# Varying an antibody against a Ligilactobacillus replisome organizer

The target is a replisome organizer from Ligilactobacillus, or possibly one domain of it. The site spans helices and neighbouring loops, mixing exposed hydrophobic side chains with many acidic ones. The binder is an antibody Fv, made of a VH and a VL chain.

Target sequence: MARKRMISREVIETDNFYSLSKDAQALYLHLNINADDDGFVDNALMTCRMLGIKIAAINELVTLGYLIKVNNGVYLIRHWLLNNNKIPNDRYKESIYKEFLDNNIIYDEESENKIYELREPEEQEQDKH

Starting design: VH: QVQLVQSGAEVKKPGASVKVSCKASGYTFTEVLMHWVRQAPGQGLEWMGYIGPDPSITKYAQNFQDRVTMTRDTSISTAYMELSRLRSDDTAVYYCARGRVYSAHPRTMDYWGQGTTVTVSS VL: DIVMSQSPSSLSASVGDRVTITCKSSQSTGGNDLKPRQIAWYQQKPGKSPKLLIYWLDRRASGVPDRFSGSGSGTDFTLTISSLQPEDFATYYCQQGGGSVTFGQGTKLEIK

Predicted starting complex, target first:
């Protein structure tokens, strides 16, 4: 069943978004539709394949601040809360990746400019094995 | 422990070129932007551009578009900025700066190199 | 390009003062209907590289004391130091990043 997702003009109508390649812009739109109710996407590689778009477009979106890499193959739409209204509790389906949000992401749903941000790590220690 | 170490000071004549290097350590060099910013003596900061992990993710400031080339060598985690057709008003300190990894805005610069003084004089 | 105009160009203040530095963009950094949050503030001491203080309009960078705060709306942005400390005497720059990057011309904060 097809779902409708919103995309904010505050995300799309910016010089930052316009500076993306056409492939990355198209990919972002498809990932926003494919995301779960918390903004996670685990089919980005398949989406690139279906669109005939190189995997480099995913890296472009990560580098230019549109996706947060969760792990190999899983991404979070950084502007999810700007793009989509809060889903009513009776329709909300919690992501299987929700623990990543809880442990790694800072966000404020009450803010006017709500975005997901990676929690800054403590100064990185050398982790040698 | 993020560190950006730049090449040493340079003295050049008008019409020459300069290539400044910036060696990165303490983070994944291949995933973030590297910016270049200059500061003339007694003046403010002037953004020159950035280079990304993919060469297609490169942007130059309009004032430098025809004279600047930014490159990278990932095998040694090093970014380069080359400015050609130097003039006396290109005398400045040149900084590399890492785009912020942990925000929506890779155009925010959280770690800076020590600066490279370039002097252009006849 | 978006021009960032800082004021004042220099400022004398005493330890303990509340200091406000303003920055005005020549146009909205996110378009007509957008809320521009692509604003950062940097501190630079003589002979040193700039240091990030504030990003995303009002978020403090790691390790930045809570006496520093950012705010703004439309084309008008401010950096506030709630109680000036001796180590805060420096030059401050605003920066927009909505497309290309531009810096304000700087505000030199001096001890009175």
């Amino acid at each position: 069943m097809a779902r409708k997702r919103m995309i904010s003009r505050e995300v799309i109508e910016t010089d930052n978004f316009y500076s993306l390649s056409k492939d990355a812009q198209a990919l972002y739109l498809h990932l926003n539709i494919n995301a779960d109710d918390d903004g996670f996407v685990d089919n980005a590689l398949m989406t690139c394949r279906m669109l005939g778009i190189k995997i480099a477009a995913i890296n472009e979106l990560v580098t230019l601040g549109y996706l947060i890499k969760v792990n190999n193959g899983v991404y979070l739409i950084r502007h999810w809360l700007l793009n989509n209204n809060k889903i009513p509790n009776d329709r909300y389906k919690e992501s299987i990746y929700k623990e990543f949000l809880d442990n790694n992401i800072i966000y404020d749903e009450e803010s006017e400019n709500k975005i997901y941000e990676l929690r800054e790590p403590e100064e990185q220690e050398q982790d040698k094995h | 422990q993020v560190q950006l170490v730049q090449s040493g000071a340079e003295v050049k004549k008008p019409g020459a070129s300069v290539k400044v290097s910036c060696k990165a350590s303490g983070y994944t060099f291949t995933e973030v932007l590297m910016h270049w910013v200059r500061q003339a003596p007694g003046q403010g900061l002037e953004w020159m551009g950035y280079i990304g992990p993919d060469p297609s993710i490169t942007k130059y400031a309009q004032n430098f578009q025809d004279r600047v080339t930014m490159t990278r060598d990932t095998s040694i985690s090093t970014a380069y900025m080359e400015l050609s057709r130097l003039r006396s008003d290109d005398t400045a300190v040149y900084y590399c700066a890492r785009g912020r990894v942990y925000s929506a805005h890779p155009r925010t610069m959280d770690y800076w190199g020590q600066g490279t003084t370039v002097t252009v004089s006849s | 390009d978006i021009v960032m105009s800082q004021s004042p160009s220099s400022l004398s203040a005493s330890v303990g003062d509340r200091v406000t530095i303003t920055c005005k963009s020549s146009q909205s950094t996110g378009g007509n209907d957008l809320k521009p949050r692509q604003i950062a503030w940097y501190q630079q001491k003589p002979g040193k590289s700039p240091k990030l203080l504030i990003y995303w309009l009002d978020r403090r960078a790691s390790g930045v004391p809570d006496r520093f705060s950012g705010s703004g709306s439309g084309t008008d942005f401010t950096l506030t130091i709630s109680s000036l400390q001796p180590e805060d005497f420096a030059t401050y720059y605003c920066q927009q990043g909505g497309g290309s990057v531009t810096f304000g011309q700087g505000t030199k904060l001096e001890i009175k």

Nothing here is tested at the bench: all structures and effects on binding are a model's predictions. Each step mutates the incumbent, the best design so far, and is judged against it. Antibody residues always carry VH or VL, and residues without a prefix belong to the target. Numbering runs sequentially along each chain and follows no antibody scheme.

1. What do VH S103R and VL S62R do together? VH S103 hydrogen-bonds to R78 through its backbone, while VL S62 only grazes E120. The modelled interface is essentially unchanged, and the incumbent stays. VL R62 forms a salt bridge with E120, but VH R103 loses the R78 bond, so gain and loss may cancel.

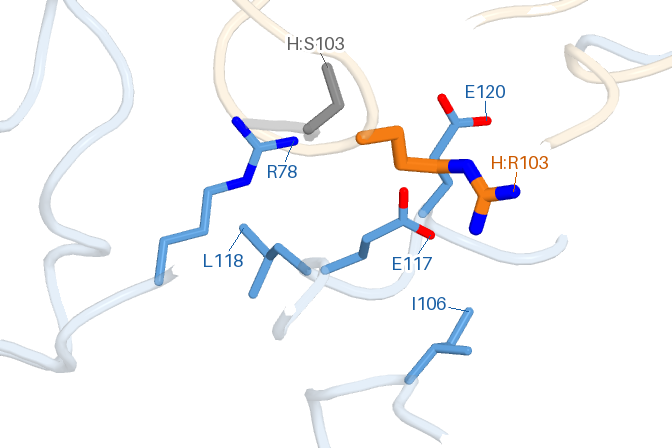
VH S103R is shown near R78, E117, L118 and E120, with the old side chain gray, the new one orange and target residues blue. Each close-up shows one of several predicted models, with close polar atoms joined by dashes; the text counts only contacts that most of the models share.

2. How does VH S103Y fare alongside VL R59M? VH S103 has its backbone bond to R78, and VL R59 lies against I115 while pairing with E117. The modelled interface deteriorates, and the antibody can no longer be placed reliably. Methionine cannot form a salt bridge, which is a plausible cause, though the bulky tyrosine may contribute.

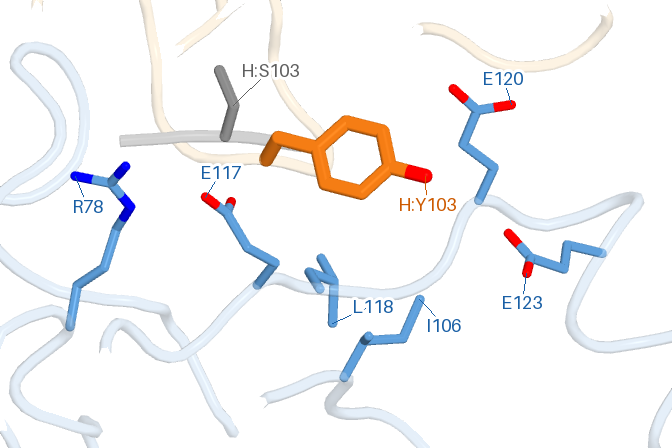
VH S103Y is shown among R78, I106, E117, L118 and E120.

3. What follows from VH P53Y, VL L34R and VL W56F? VH P53 rests on T63, VL L34 on R9 and E10, and VL W56 on I115. The modelled interface holds level, so none is kept. VH Y53 finds no stable partner, VL R34 takes over the E112 salt bridge from VL K35, and VL F56 covers I115 and E117. Contacts seem to be traded with little net effect.

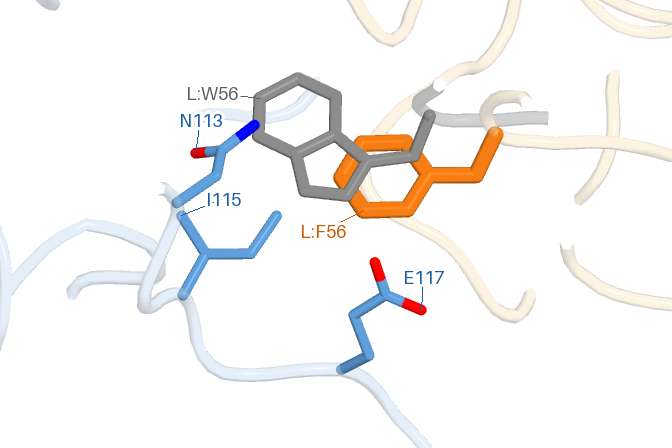
VL W56F appears beside N113, I115 and E117.

4. What happens with VH R100G, VH Y102L and VL R59E? VH R100 pairs with E120 and VL R59 with E117, while VH Y102 leans on L118. The modelled interface deteriorates sharply, leaving no dependable pose. Removing both arginines and adding a negative charge probably suits this acidic loop poorly, although the mutations cannot be judged separately.

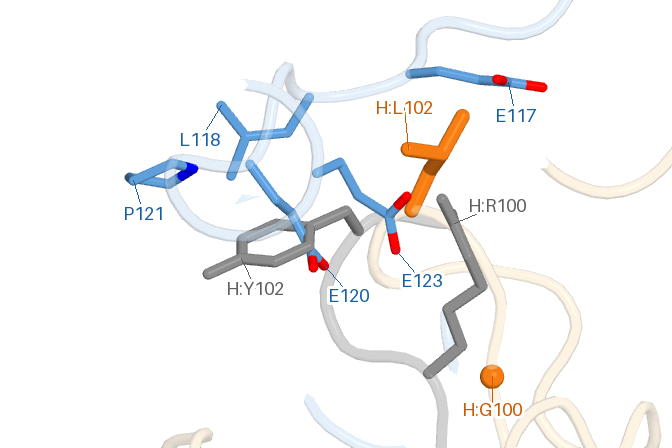
VH Y102L and VH R100G are drawn with E117, L118, E120 and P121.

5. What does VH Y102K do alone? The tyrosine, in CDR-H3, sits against L118. There is no appreciable change in the modelled interface, and the starting design remains the incumbent. The lysine touches L118 and P121 and makes a backbone-to-backbone hydrogen bond with L118. Its long hydrocarbon stem apparently substitutes for the ring.

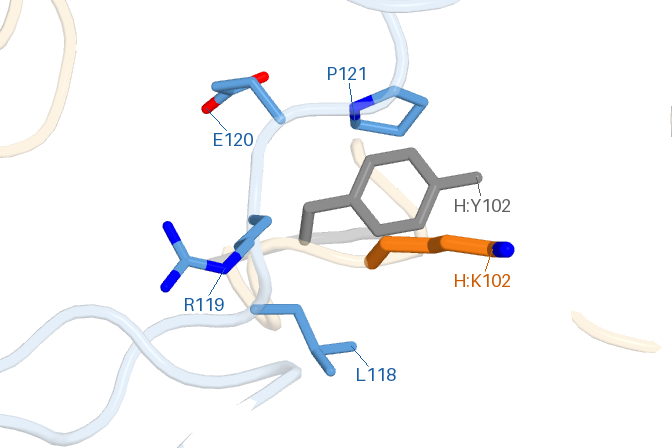
VH Y102K is shown with L118, R119, E120 and P121.

6. How does the site respond to VL L34F and VL R59Y? VL L34 contacts R9 and E10, and VL R59 contacts I115 and E117. With these aromatics the modelled interface deteriorates, and its geometry is too uncertain to read. As in step 2, losing the positive charge facing E117 is a reasonable suspect.

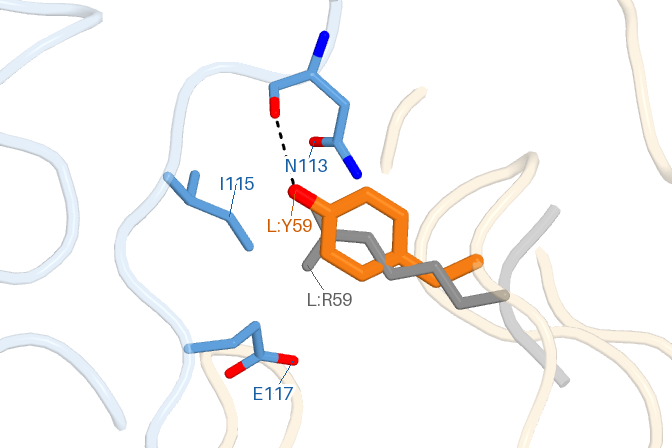
VL R59Y is drawn near N113, I115 and E117.

7. What comes of VH E31N, VH Y102R and VL G98D? VH E31 skims T63, VH Y102 rests on L118, and VL G98 shares a backbone hydrogen bond with N16. The modelled interface improves, and all three carry forward. VH N31 still only skims T63. VH R102 lies along L118, E120 and P121, bonding to R78 and the R119 backbone. VL D98 nestles against T14 and D15 and bonds to the backbone of D15 and N16. Those bonds may outweigh repulsion from D15, but no single mutation can claim the gain.

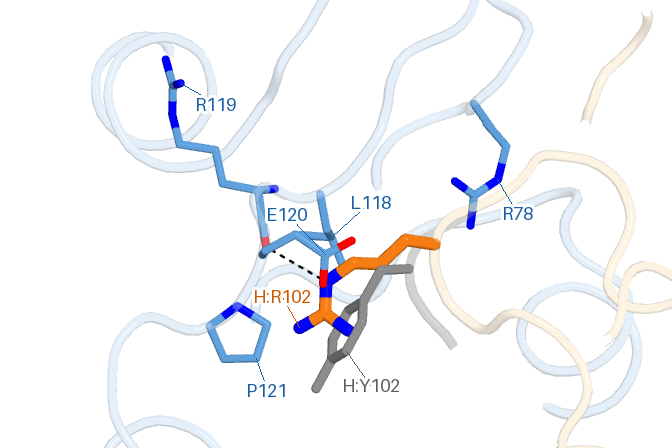
VH Y102R appears with R78, L118, R119, E120 and P121.

8. What is the effect of VL D33I? In the incumbent, this CDR-L1 aspartate forms a salt bridge with R9. The modelled interface improves greatly, making this the new incumbent. The antibody shifts, and VL I33 settles against E10, bonding to it through its own backbone. VL N32 now bonds to the backbone of E10 and E13, and VL L34 trades R9 for V11. The links from VL K35 to E112 and VL Y55 to E117 disappear. Replacing a charge with a hydrophobic group likely lets the loop fit better beside these glutamates, more than repaying the lost salt bridges.

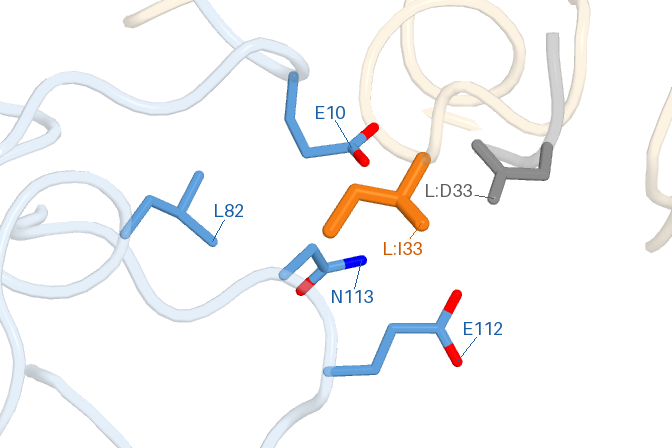
VL D33I is shown near E10, L82, E112 and N113, with the old binder laid onto the new pose.

9. Where do VH N31Y and VH R102N lead? VH N31 brushes V62 and T63, and VH R102 now just rests on L118. The modelled interface improves, and both join the incumbent. VH Y31 lies across N59, V62 and K69 and hydrogen-bonds to K69, while VH N102 retains L118. The tyrosine's greater reach is the likelier explanation, though it is not tested alone.

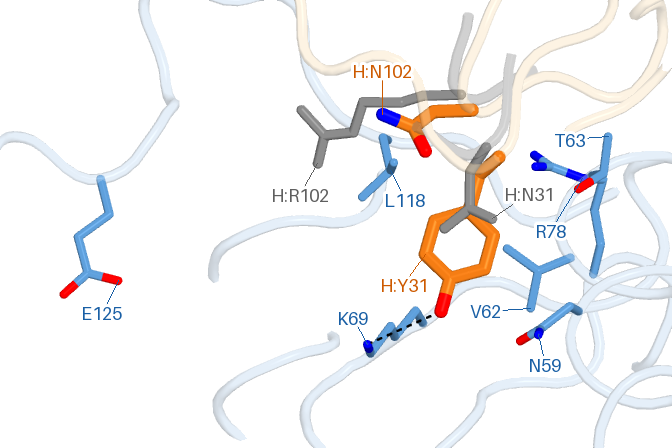
VH R102N and VH N31Y are drawn with N59, V62, T63, K69 and L118.

10. What about VL I33F with VL R59H? VL I33 fits among E10, L82 and N113, and VL R59 pairs with E117. A large deterioration of the modelled interface follows. VL F33 hardly reaches E10, VL H59 has no lasting contact, and VL N32 loses its bonds to the target backbone. The ring may be too bulky for the isoleucine's niche, while the shorter, mostly neutral histidine probably cannot stand in for arginine.

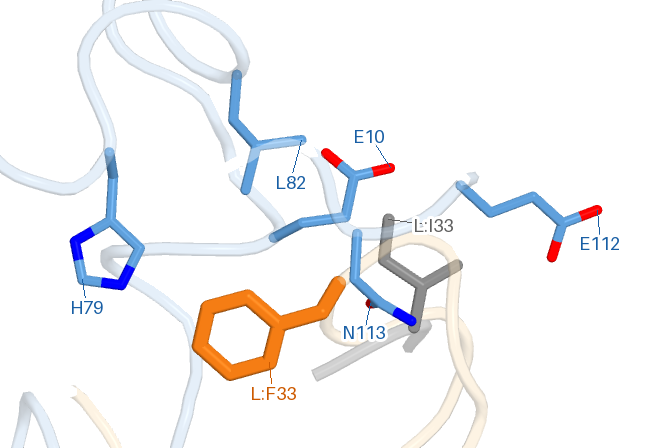
VL I33F appears among E10, H79, L82, E112 and N113.

11. How do VH L33I and VH Y50K play out? VH L33 sits on T63 and L64, and VH Y50 lightly touches L64. The modelled interface deteriorates severely, with no trustworthy pose to inspect. Isoleucine's different branching could spoil the fit against this helix, or lysine's charge could be unwelcome beside L64.

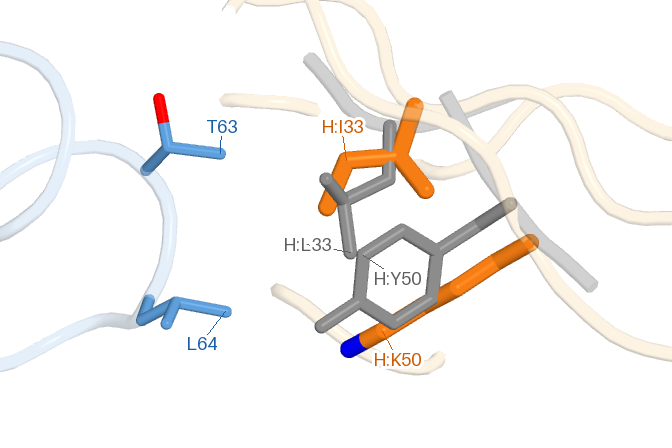
VH L33I and VH Y50K are shown beside T63 and L64.

12. What results from VH S103E, VL R37A and VL D98P? VH S103 grazes G65 and R78, VL R37 leans on N113, and VL D98 bonds to the backbone of D15 and N16. Here the modelled interface deteriorates greatly, and the antibody's placement becomes uncertain. Proline lacks aspartate's hydrogen-bonding side chain, alanine offers little surface, and glutamate adds charge near an acidic loop. Any of these could matter.

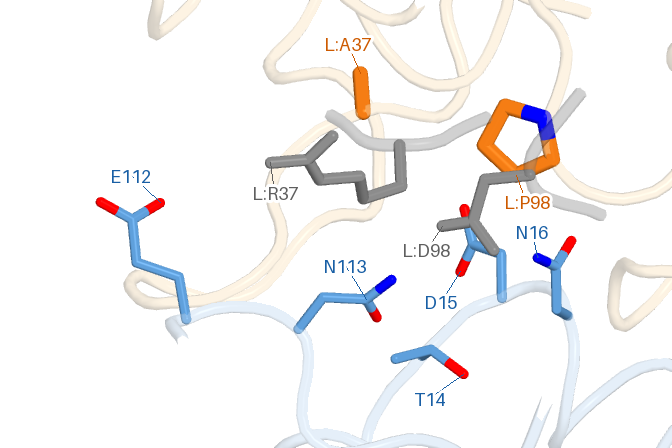
VL D98P and VL R37A are drawn with T14, D15, N16, E112 and N113.

13. What changes with VH R107I and VL G99N? VH R107 hydrogen-bonds to N16 and S19, and the VL G99 backbone bonds to N16. The pair makes the modelled interface deteriorate. VL N99 keeps that backbone bond, touches D15 and bonds to S19, but VH I107 falls out of contact. The arginine's long polar reach seems worth more than the asparagine adds.

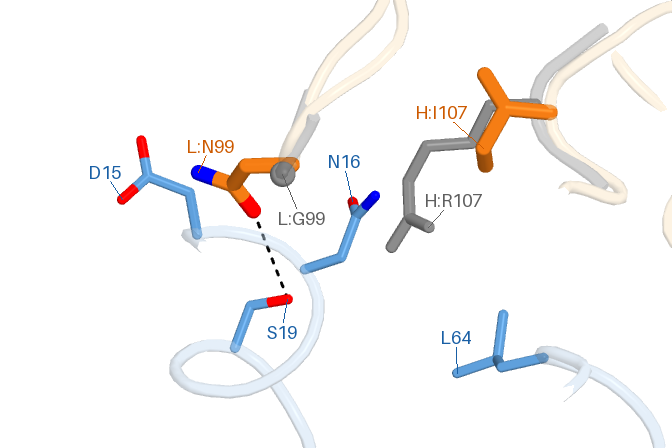
VL G99N and VH R107I appear with D15, N16, S19 and L64.

14. Does VH K59V make a difference? This CDR-H2 lysine has only a glancing contact with S19. The modelled interface stays about the same, and the incumbent stands. Valine makes no consistent contact, suggesting that the position is peripheral.

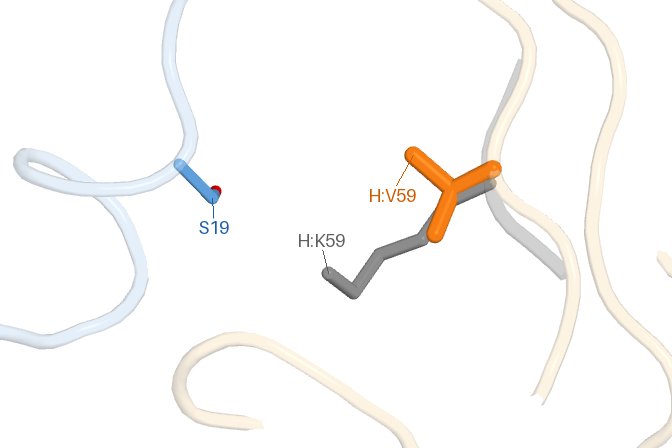
VH K59V is shown near S19.

15. How do VL L34I, VL D98S and VL G99Q fare? VL L34 lies against E10, V11 and L82, while VL D98 and VL G99 hold the stretch from T14 to N16. The modelled interface deteriorates markedly. In a shifted pose, VL I34 keeps only E10, VL S98 scarcely meets N16, and VL Q99 rests on D15. New CDR-H3 contacts with I68, K69 and R78 apparently cannot offset the hydrogen bonds and packing lost across the VL loops.

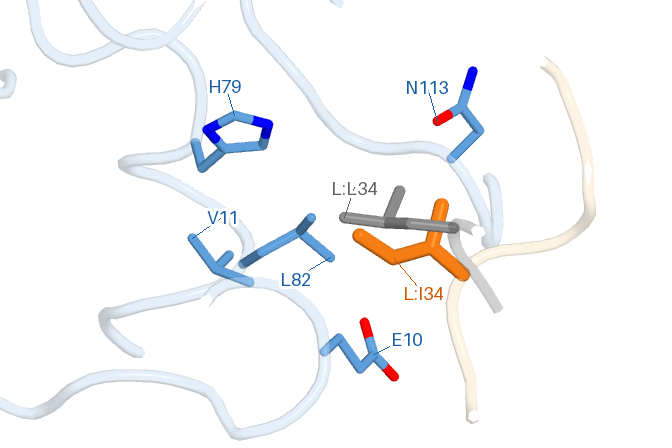
VL L34I is drawn among E10, V11, H79, L82 and N113.

16. What do the acidic mutations VH S103D, VL N32E and VL R59D bring? VH S103 skims G65 and R78, VL N32 bonds to the backbone of E10 and E13, and VL R59 pairs with E117. The result is a steep deterioration of the modelled interface. VH D103 remains marginal, VL E32 bonds only to E10 through its own backbone, and VL D59 faces the like-charged E117. Repulsion and the loss of asparagine's hydrogen-bond donor are both likely contributors.

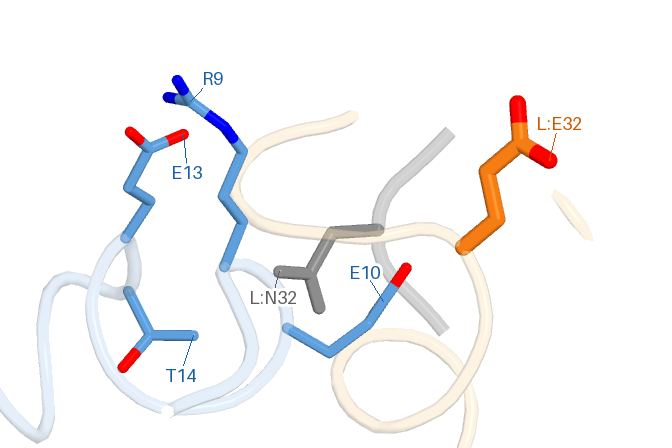
VL N32E appears beside R9, E10, E13 and T14.

17. What happens when VH S103R accompanies VL G31A and VL L34Y? VH S103 brushes G65 and R78, VL G31 brushes E10, and VL L34 fits against E10, V11 and L82. The modelled interface deteriorates, so the incumbent stays. VH R103 gains a salt bridge with E120 and a bond to the L118 backbone. VL Y34 bonds to H79 but leaves V11 and L82, and the contacts from VH R107 to S19 and VL R37 to N113 vanish. Since VH S103R is tolerated in step 1, lost leucine packing may be the main cost.

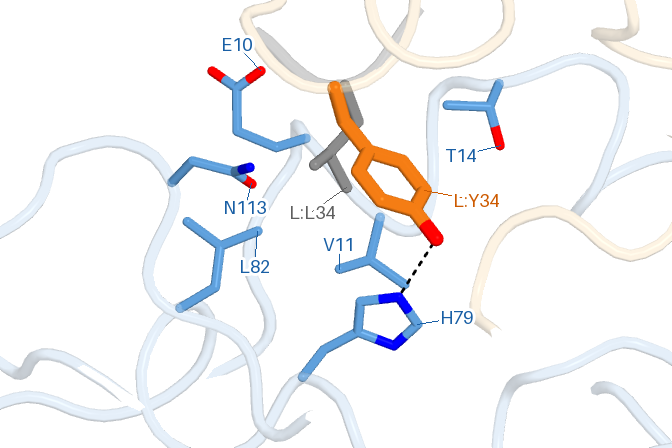
VL L34Y is shown with E10, V11, T14, H79 and L82.

The best design overall is the incumbent from step 9, which differs from the start by VH E31Y, VH Y102N, VL D33I and VL G98D. Its modelled interface is far better than the starting one and is predicted with confidence.

Final design: VH: QVQLVQSGAEVKKPGASVKVSCKASGYTFTYVLMHWVRQAPGQGLEWMGYIGPDPSITKYAQNFQDRVTMTRDTSISTAYMELSRLRSDDTAVYYCARGRVNSAHPRTMDYWGQGTTVTVSS VL: DIVMSQSPSSLSASVGDRVTITCKSSQSTGGNILKPRQIAWYQQKPGKSPKLLIYWLDRRASGVPDRFSGSGSGTDFTLTISSLQPEDFATYYCQQGDGSVTFGQGTKLEIK

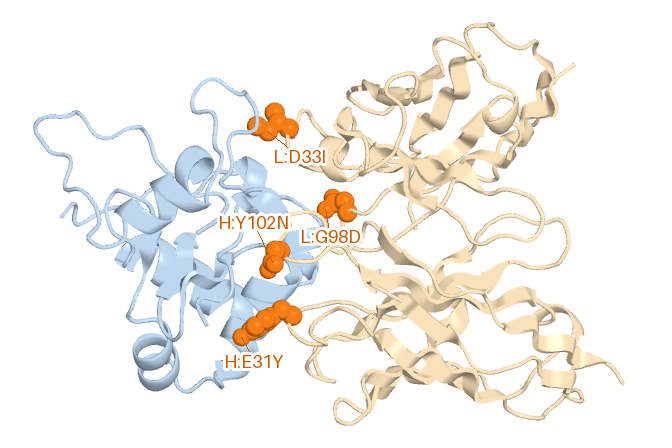
The final complex shows the target in pale blue and the binder in pale orange, with side chains that differ from the start as orange spheres.

What does this target want from a binder? Around E10, V11 and L82, the predictions favor aliphatic side chains at VL I33 and VL L34, beside an amide at VL N32 that bonds to the target backbone. VL D33I is the only gain traced to a single mutation. From T14 to S19 they favor hydrogen bonding, supplied by VL D98, the backbones of its flanking glycines and the long side chain of VH R107.

Around T63 and L64, the favored design presents nonpolar VH L33, VH P53, VH I57 and VH P106, with aromatic VH Y31 reaching K69. Along the acidic loop, VL R37 meets N113, VL W56 covers I115, and VL R59 offers a positive charge to E117. VH position 102 is more permissive, touching L118 as tyrosine, lysine, arginine or asparagine.

The predictions argue against replacing VL R59, adding acids near E117, putting aromatics at VL positions 33 and 34, disturbing the packing on L64, or stripping the hydrogen bonds around N16. Each of these warnings comes from combined mutations, so the blame on any one residue remains an inference.